# Mutating a minibinder against a Halieaceae integrating conjugative element protein

The target was a TIGR03757 family integrating conjugative element protein from Halieaceae.

Target sequence, possibly a single domain: MSPGAYVMRSALFFLLYIHTLAAQAAEGTVWVFTADRLPPLQHVDQADRLFVLDHADNALRRLSFPHPGSEAAARDKALLIIQSPRGQAAIARMRQSAEATTVAWMHGIEKLPAILVDEQYVVYGVFDVAAAVDQIARYRDAR

Starting binder sequence: MFFILYIIVFMMKELFDGASKKEKEAYVKLYKKILDMIDDDDQKDAKKELRKLLESYPPNEDPDTLIQKLLDIIKNNYKR

Here is the predicted structure of the unmutated complex.
Amino acid sequence: MSPGAYVMRSALFFLLYIHTLAAQAAEGTVWVFTADRLPPLQHVDQADRLFVLDHADNALRRLSFPHPGSEAAARDKALLIIQSPRGQAAIARMRQSAEATTVAWMHGIEKLPAILVDEQYVVYGVFDVAAAVDQIARYRDAR
Amino acid sequence: MFFILYIIVFMMKELFDGASKKEKEAYVKLYKKILDMIDDDDQKDAKKELRKLLESYPPNEDPDTLIQKLLDIIKNNYKR
């Protein structure tokens, strides 16, 4: 029961220790709230979550086709389009927009763009995610 | 163009299926915004009726019943 058992137990403890450190290093979240109608944000790759509040506003423009003319033809064509890949993509955009609106409301987001760190510290009107994160970090350090 | 109104109602049917009460409230709010974005005088009366029904939507109403009411509004307002 000598070295082999000791080595296996040490490796398991080391793996558990690494997982604990990774969890501690994963603290701090960056959520970005914006709209398609706004200028693009810079360094969006630093966001853990991106919420685009007007993402659904363009969903219908992606579903254009010539109008068939009769009520029944229009209804039947609309149903076929909804069942198509384009229709399902539009539905996905609607779901994403409803989630974004709900999350923004839950966290009291008042203006766009907004950058929310740790679900607690918010900066409005900054279009560079890295700059906003740095601003919040300096604010927290100066407390 | 009443085709767009049918698109809206059929999208609502897909989104309401399996949705929580909170999600349905978010979808209703979104659909009222989308109806306001449609700029077509031929659909003015249909849009008004659809909006009125969505504003009075009871949270416990069966989604299929709501969808059928919305479809009937579009059909009854289709202009020749």

All structures and binding effects described here were predicted by computation, not measured.

## Variant 1: Lys22→Glu + Glu23→Gln

In the binder's second helix, Lys22 grazed target Thr102, while Glu23 had no lasting partner. The pair of mutations was predicted to be beneficial, and this variant became the template, the design on which further mutations were made. Neither new residue steadily touched the target. Elsewhere, binder Glu14 gained a hydrogen bond to target Gln88 and binder Phe3 left target His67, suggesting an indirect effect.

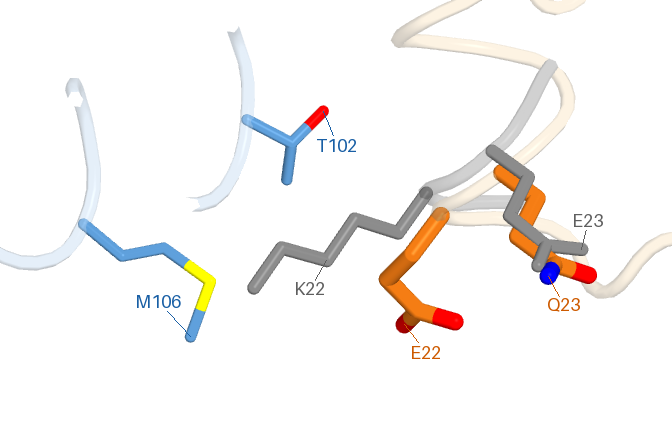
Lys22→Glu + Glu23→Gln near target Thr102 and Met106, with old side chains gray, new ones orange and target residues blue. In every panel, a dashed line is a polar contact in that particular model; only those that persist from model to model count as bonds in the text.

## Variant 2: Met1→Pro + Met11→Phe

The binder's terminal Met1 touched target His67, and Met11, in the first helix, lay against target Leu60, Ile82, Ala90, Ile91 and Met94. The prediction was strongly deleterious, with no reliable binding arrangement. A rigid ring may have crowded this nonpolar patch.

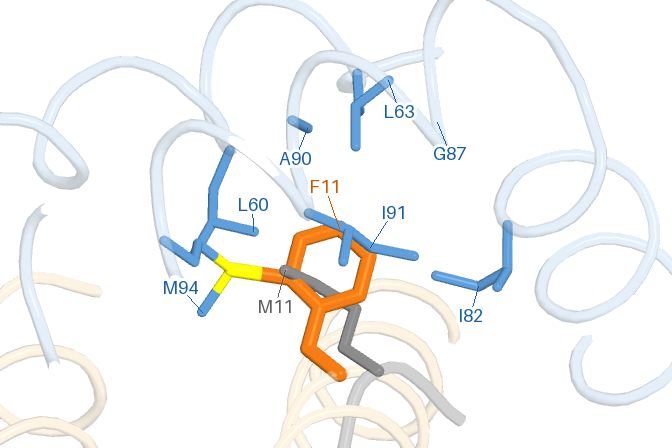
Met11→Phe among target Leu60, Ile82, Ile91 and Met94.

## Variant 3: Met11→Gln + Lys75→Leu

Binder Met11 faced that same patch, while Lys75, in the fourth helix, rested on target Glu71. These mutations were also predicted to be strongly deleterious, and the binder could not be placed confidently. Burying a polar amide or removing a positive charge beside glutamate could each have been costly.

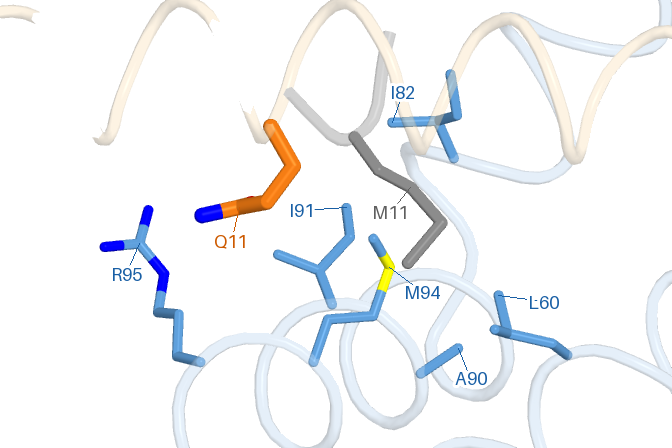
Met11→Gln beside target Leu60, Ile82 and Met94.

## Variant 4: Tyr6→Phe + Phe10→Trp

On the binder's first helix, Tyr6 hydrogen-bonded to target Glu71 and touched Ala74 and Arg75; Phe10 covered target Arg75, Ala78, Leu79 and Ile82. The exchange was predicted to be deleterious. Lacking a hydroxyl, Phe6 kept the packing but lost the bond. Trp10 added a bond to the target's Arg75 backbone, apparently too little compensation, especially as Glu14 also released target Gln88.

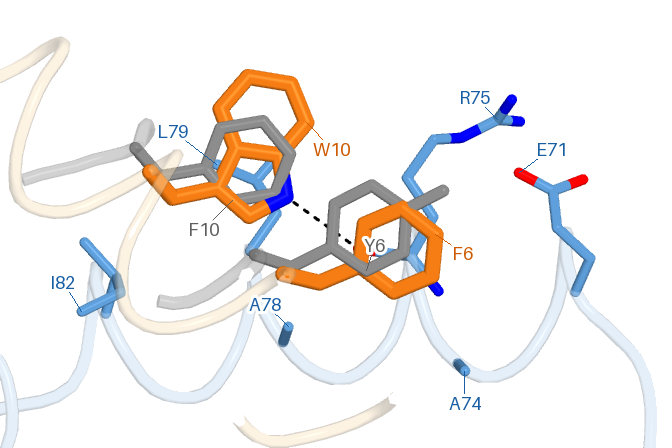
Tyr6→Phe + Phe10→Trp along target Glu71, Arg75 and Leu79.

## Variant 5: Leu15→Phe + Ile34→Val

Binder Leu15, in the first helix, met target Ile91 and Arg95, and Ile34, in the second, met target Leu60 and Met94. Modelling rated the pair strongly deleterious and gave no dependable complex. Both replacements were hydrophobic, so shape was the likelier problem.

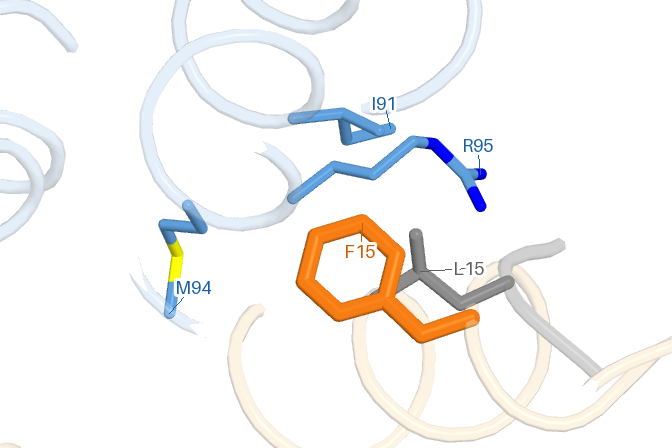
Leu15→Phe near target Ile91, Met94 and Arg95.

## Variant 6: Glu14→Thr + Tyr27→Glu

Besides bonding to target Gln88, binder Glu14 touched target Ile82 and Ile91; Tyr27, in the second helix, lay on target Ala98. A strongly deleterious effect was predicted, leaving the binding geometry uncertain. Threonine may have been too short for the bond, and glutamate a poor substitute for an aromatic surface.

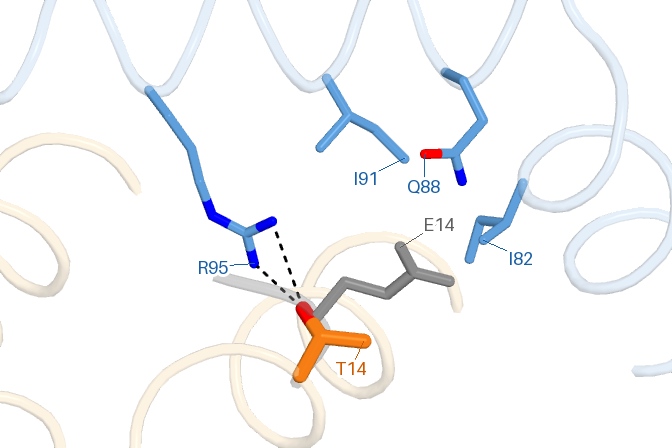
Glu14→Thr beside target Ile82, Gln88 and Ile91.

## Variant 7: Met1→Tyr + Phe10→Ile

Binder Met1 contacted target His67, and Phe10 reached along the target helix from Arg75 to Ile82. This variant was predicted to be deleterious. Tyr1 retained its partner, Ile10 lost target Arg75, and binder Phe3 shifted from target Lys77 and Ala78 to Ala74. Isoleucine branches close to the backbone, which may have disturbed the helix's fit.

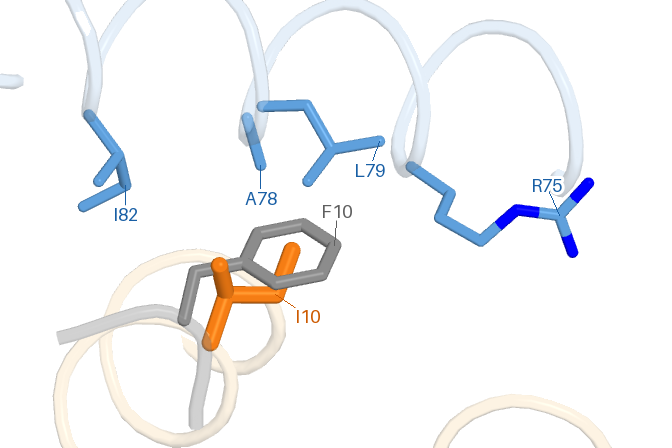
Phe10→Ile facing target Arg75, Ala78, Leu79 and Ile82.

## Variant 8: Ile7→Lys + Leu15→Ile

Binder Ile7, in the first helix, nestled against target Ala78, Ile81 and Ile82, while Leu15 met target Ile91 and Arg95. The computed effect was deleterious. Lys7 bonded to the backbone of target Leu63 but abandoned both isoleucines, and Ile15 traded target Arg95 for Met94. Glu14 switched its bond from target Gln88 to the Arg95 backbone. Lost hydrophobic packing plausibly outweighed the new bonds.

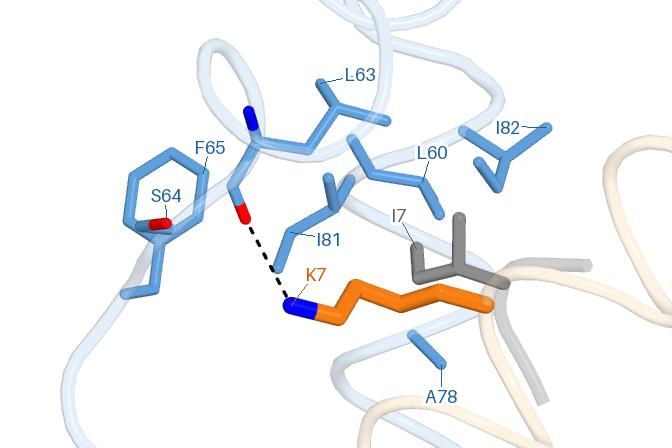
Ile7→Lys among target Leu63, Ala78, Ile81 and Ile82.

## Variant 9: Ala26→Lys + Tyr27→His

On the binder's second helix, Ala26 brushed target Ala98 and Thr102, and Tyr27 leaned on Ala98. Replacing them was predicted to be deleterious. Neither new residue held a contact, and the bond to target Gln88 disappeared. More polar side chains probably suited the alanine's methyl group less well.

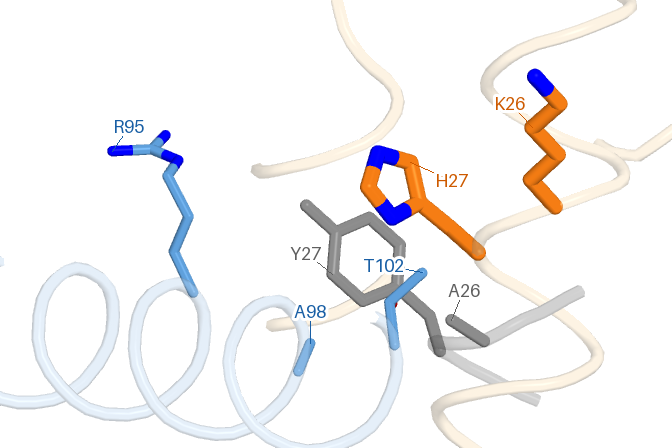
Ala26→Lys + Tyr27→His near target Arg95, Ala98 and Thr102.

## Variant 10: Tyr6→Asp + Lys75→Tyr

Binder Tyr6 and Lys75 both engaged target Glu71, the tyrosine through a hydrogen bond. The predicted outcome was strongly deleterious, and no trustworthy complex emerged. Adding a negative charge while removing a positive one may have repelled that glutamate.

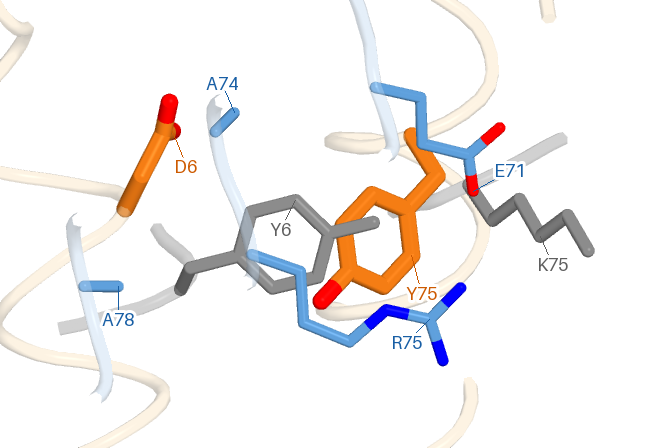
Tyr6→Asp + Lys75→Tyr around target Glu71, Ala74 and Arg75.

## Variant 11: Leu15→Glu + Leu71→Ala

Binder Leu15 contacted target Ile91 and Arg95, whereas Leu71, in the fourth helix, only skimmed target Arg75. Together the mutations were predicted to be strongly deleterious, with the binder's position unresolved. A charge beside Ile91 may have been unfavorable, or alanine may have loosened the binder's own fold.

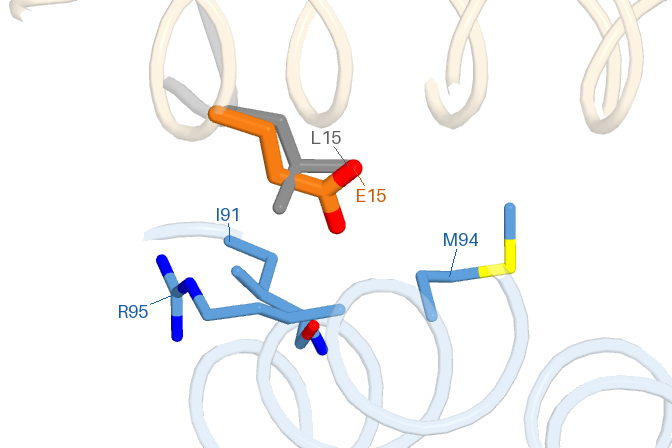
Leu15→Glu laid onto the template's pose, near target Ile91, Met94 and Arg95.

## Variant 12: Ile7→Met + Leu15→Phe

Binder Ile7 sat against target Ala78, Ile81 and Ile82, and Leu15 against target Ile91 and Arg95. Again the prediction was strongly deleterious, without interpretable contacts. Sharing Phe15 with variant 5 cast suspicion on the ring, although neither variant isolated it.

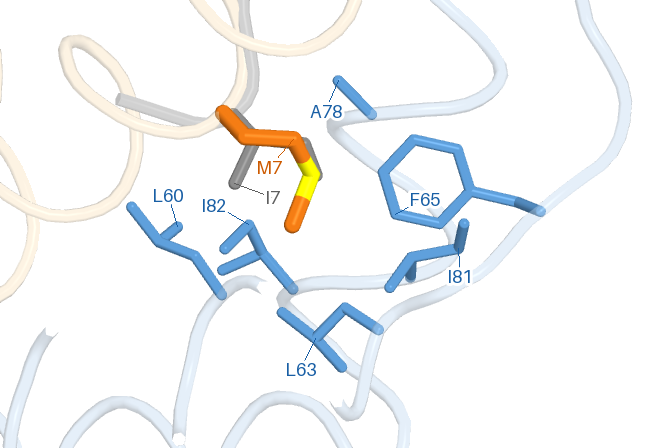
Ile7→Met among target Phe65, Ala78, Ile81 and Ile82.

## Variant 13: Phe10→Met + Leu30→Val

Binder Phe10 covered the patch around target Leu79, and Leu30, in the second helix, bridged target Met94 and Ala98. The smaller pair was predicted to be deleterious. Met10 lost target Arg75, Val30 lost target Met94, and the bond to target Gln88 broke. Valine may have lacked the necessary reach.

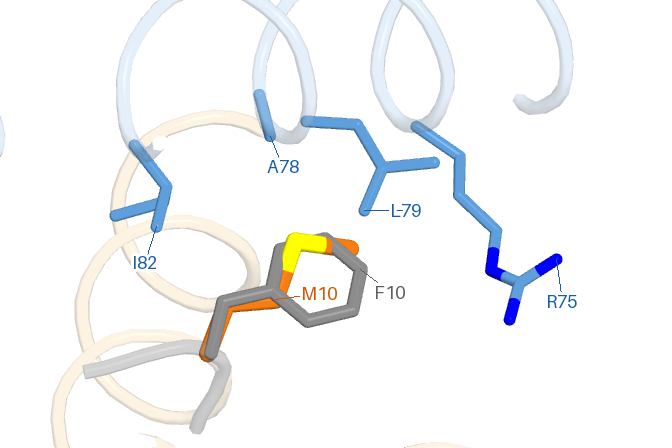
Phe10→Met against target Arg75, Ala78, Leu79 and Ile82.

## Variant 14: Leu15→Lys + Leu30→Phe

These binder leucines shared a target helix, Leu15 touching its Ile91 and Arg95, and Leu30 its Met94 and Ala98. Their replacement was computed to be strongly deleterious, yielding no convincing arrangement. Lysine could have repelled Arg95, or phenylalanine could have been too bulky.

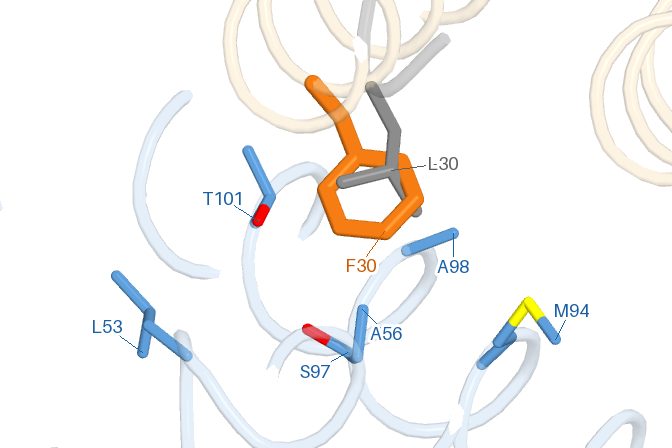
Leu30→Phe near target Ala56, Met94 and Ala98.

## Variant 15: Met1→Pro + Ile34→Leu

Binder Met1 lay on target His67, and Ile34 on target Leu60 and Met94. Predicted to be beneficial, this variant became the template. Pro1 only grazed His67, while Leu34 kept both partners, so the contacts did not explain the gain. Proline's tolerance here pointed to Phe11 as the likelier problem in variant 2.

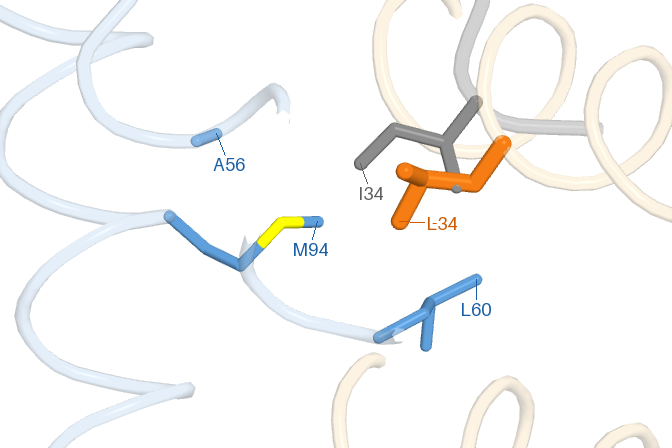
Ile34→Leu beside target Ala56, Leu60 and Met94.

## Variant 16: Phe3→Val + Glu14→Asn

Early in the binder's first helix, Phe3 contacted target Phe65, Lys77, Ala78 and Ile81; Glu14 bonded to target Gln88 and touched Ile91. Shortening both was predicted to be deleterious. Val3 now met target Pro68, Ala74 and Ala78, Asn14 lost the bond, and binder Ile7 left target Ile82. Both positions may have needed their length.

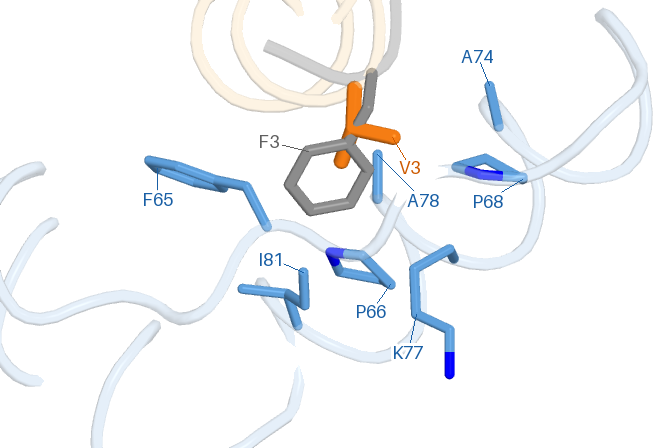
Phe3→Val among target Phe65, Pro68, Ala78 and Ile81.

## Variant 17: Met11→Ala + Tyr31→Met

Binder Met11 touched target Leu60, Ile82, Ile91 and Met94, and Tyr31, in the second helix, also met Met94. The pair was predicted to be strongly beneficial and was carried into the template. Ala11 retained only Met94, which Met31 merely brushed, while binder Tyr27 gained target Arg95. Less bulk perhaps let the helices settle more comfortably, though neither mutation could be credited alone.

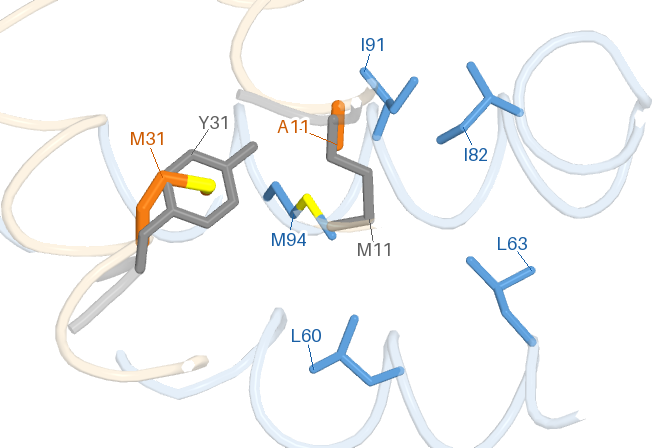
Met11→Ala + Tyr31→Met near target Leu60, Ile91 and Met94.

## Variant 18: Phe10→Leu + Tyr78→Ala

Binder Phe10 covered target Arg75, Ala78, Leu79 and Ile82. Binder Tyr78, in a loop, bonded to the backbone of target Gly69 and touched Ser70 and Glu71. The change was predicted to be neutral, so the template stayed. Leu10 lost only Arg75, and the new alanine kept only Glu71, suggesting that neither ring was essential.

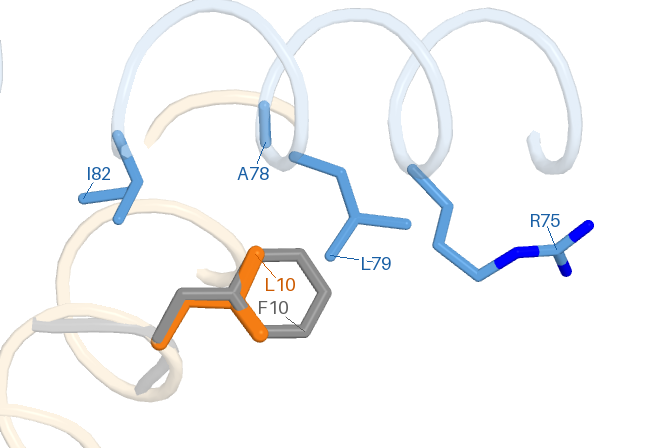
Phe10→Leu facing target Arg75, Ala78, Leu79 and Ile82.

## Variant 19: Phe10→Gln + Leu30→Met

Binder Phe10 occupied that same patch, while Leu30 now touched target Ala56 and Met94. A deleterious effect was predicted. Gln10 kept target Ala78, Leu79 and Ile82, and Met30 added target Ser97 and Ala98, but binder Leu34 lost target Met94. An amide against nonpolar residues may have cost more than the added contacts returned.

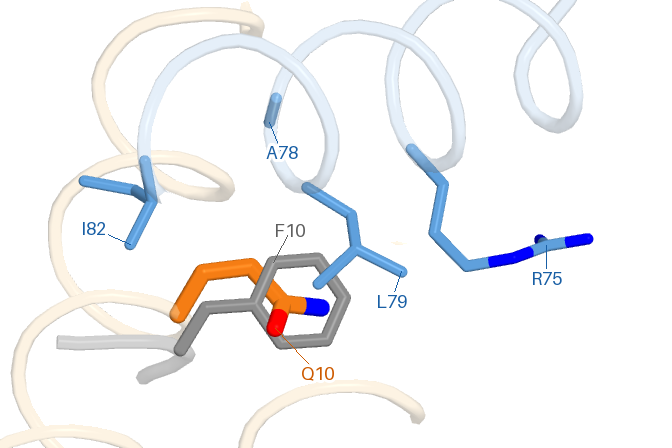
Phe10→Gln beside target Arg75, Ala78, Leu79 and Ile82.

## The final design and what the predictions favored

Variant 17 was the best design, predicted to be a large improvement on the start. It carried Met1→Pro + Met11→Ala + Lys22→Glu + Glu23→Gln + Tyr31→Met + Ile34→Leu.

Final binder sequence: PFFILYIIVFAMKELFDGASKEQKEAYVKLMKKLLDMIDDDDQKDAKKELRKLLESYPPNEDPDTLIQKLLDIIKNNYKR

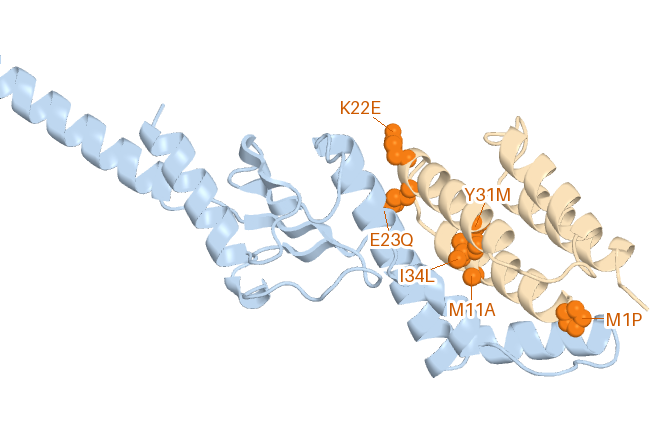
The final complex, with the target pale blue, the binder pale orange and side chains differing from the start as orange spheres.

The predictions favored a well-fitted hydrophobic face over sheer contact. Binder Phe3, Ile7 and phenylalanine or leucine at position 10 covered the target around Ala78, Ile81 and Ile82. Binder Leu15, Tyr27, Leu30 and Leu34 served the surface around target Leu60, Ile91, Met94 and Ala98, best accompanied by a small Ala11 paired with Met31.

Around this face, the favored design kept hydrogen bonds from binder Tyr6 to target Glu71 and from binder Glu14 to target Gln88, plus an untested salt bridge from binder Lys33 to target Asp57. Because mutations came in pairs, single-position preferences remained inferences. Within that limit, the predictions argued against strongly polar or charged residues at binder positions 7, 10, 11 and 15, aromatic rings at 11, 15 and 30, shorter side chains at 3, 14, 30 and 34, and negative charge facing target Glu71.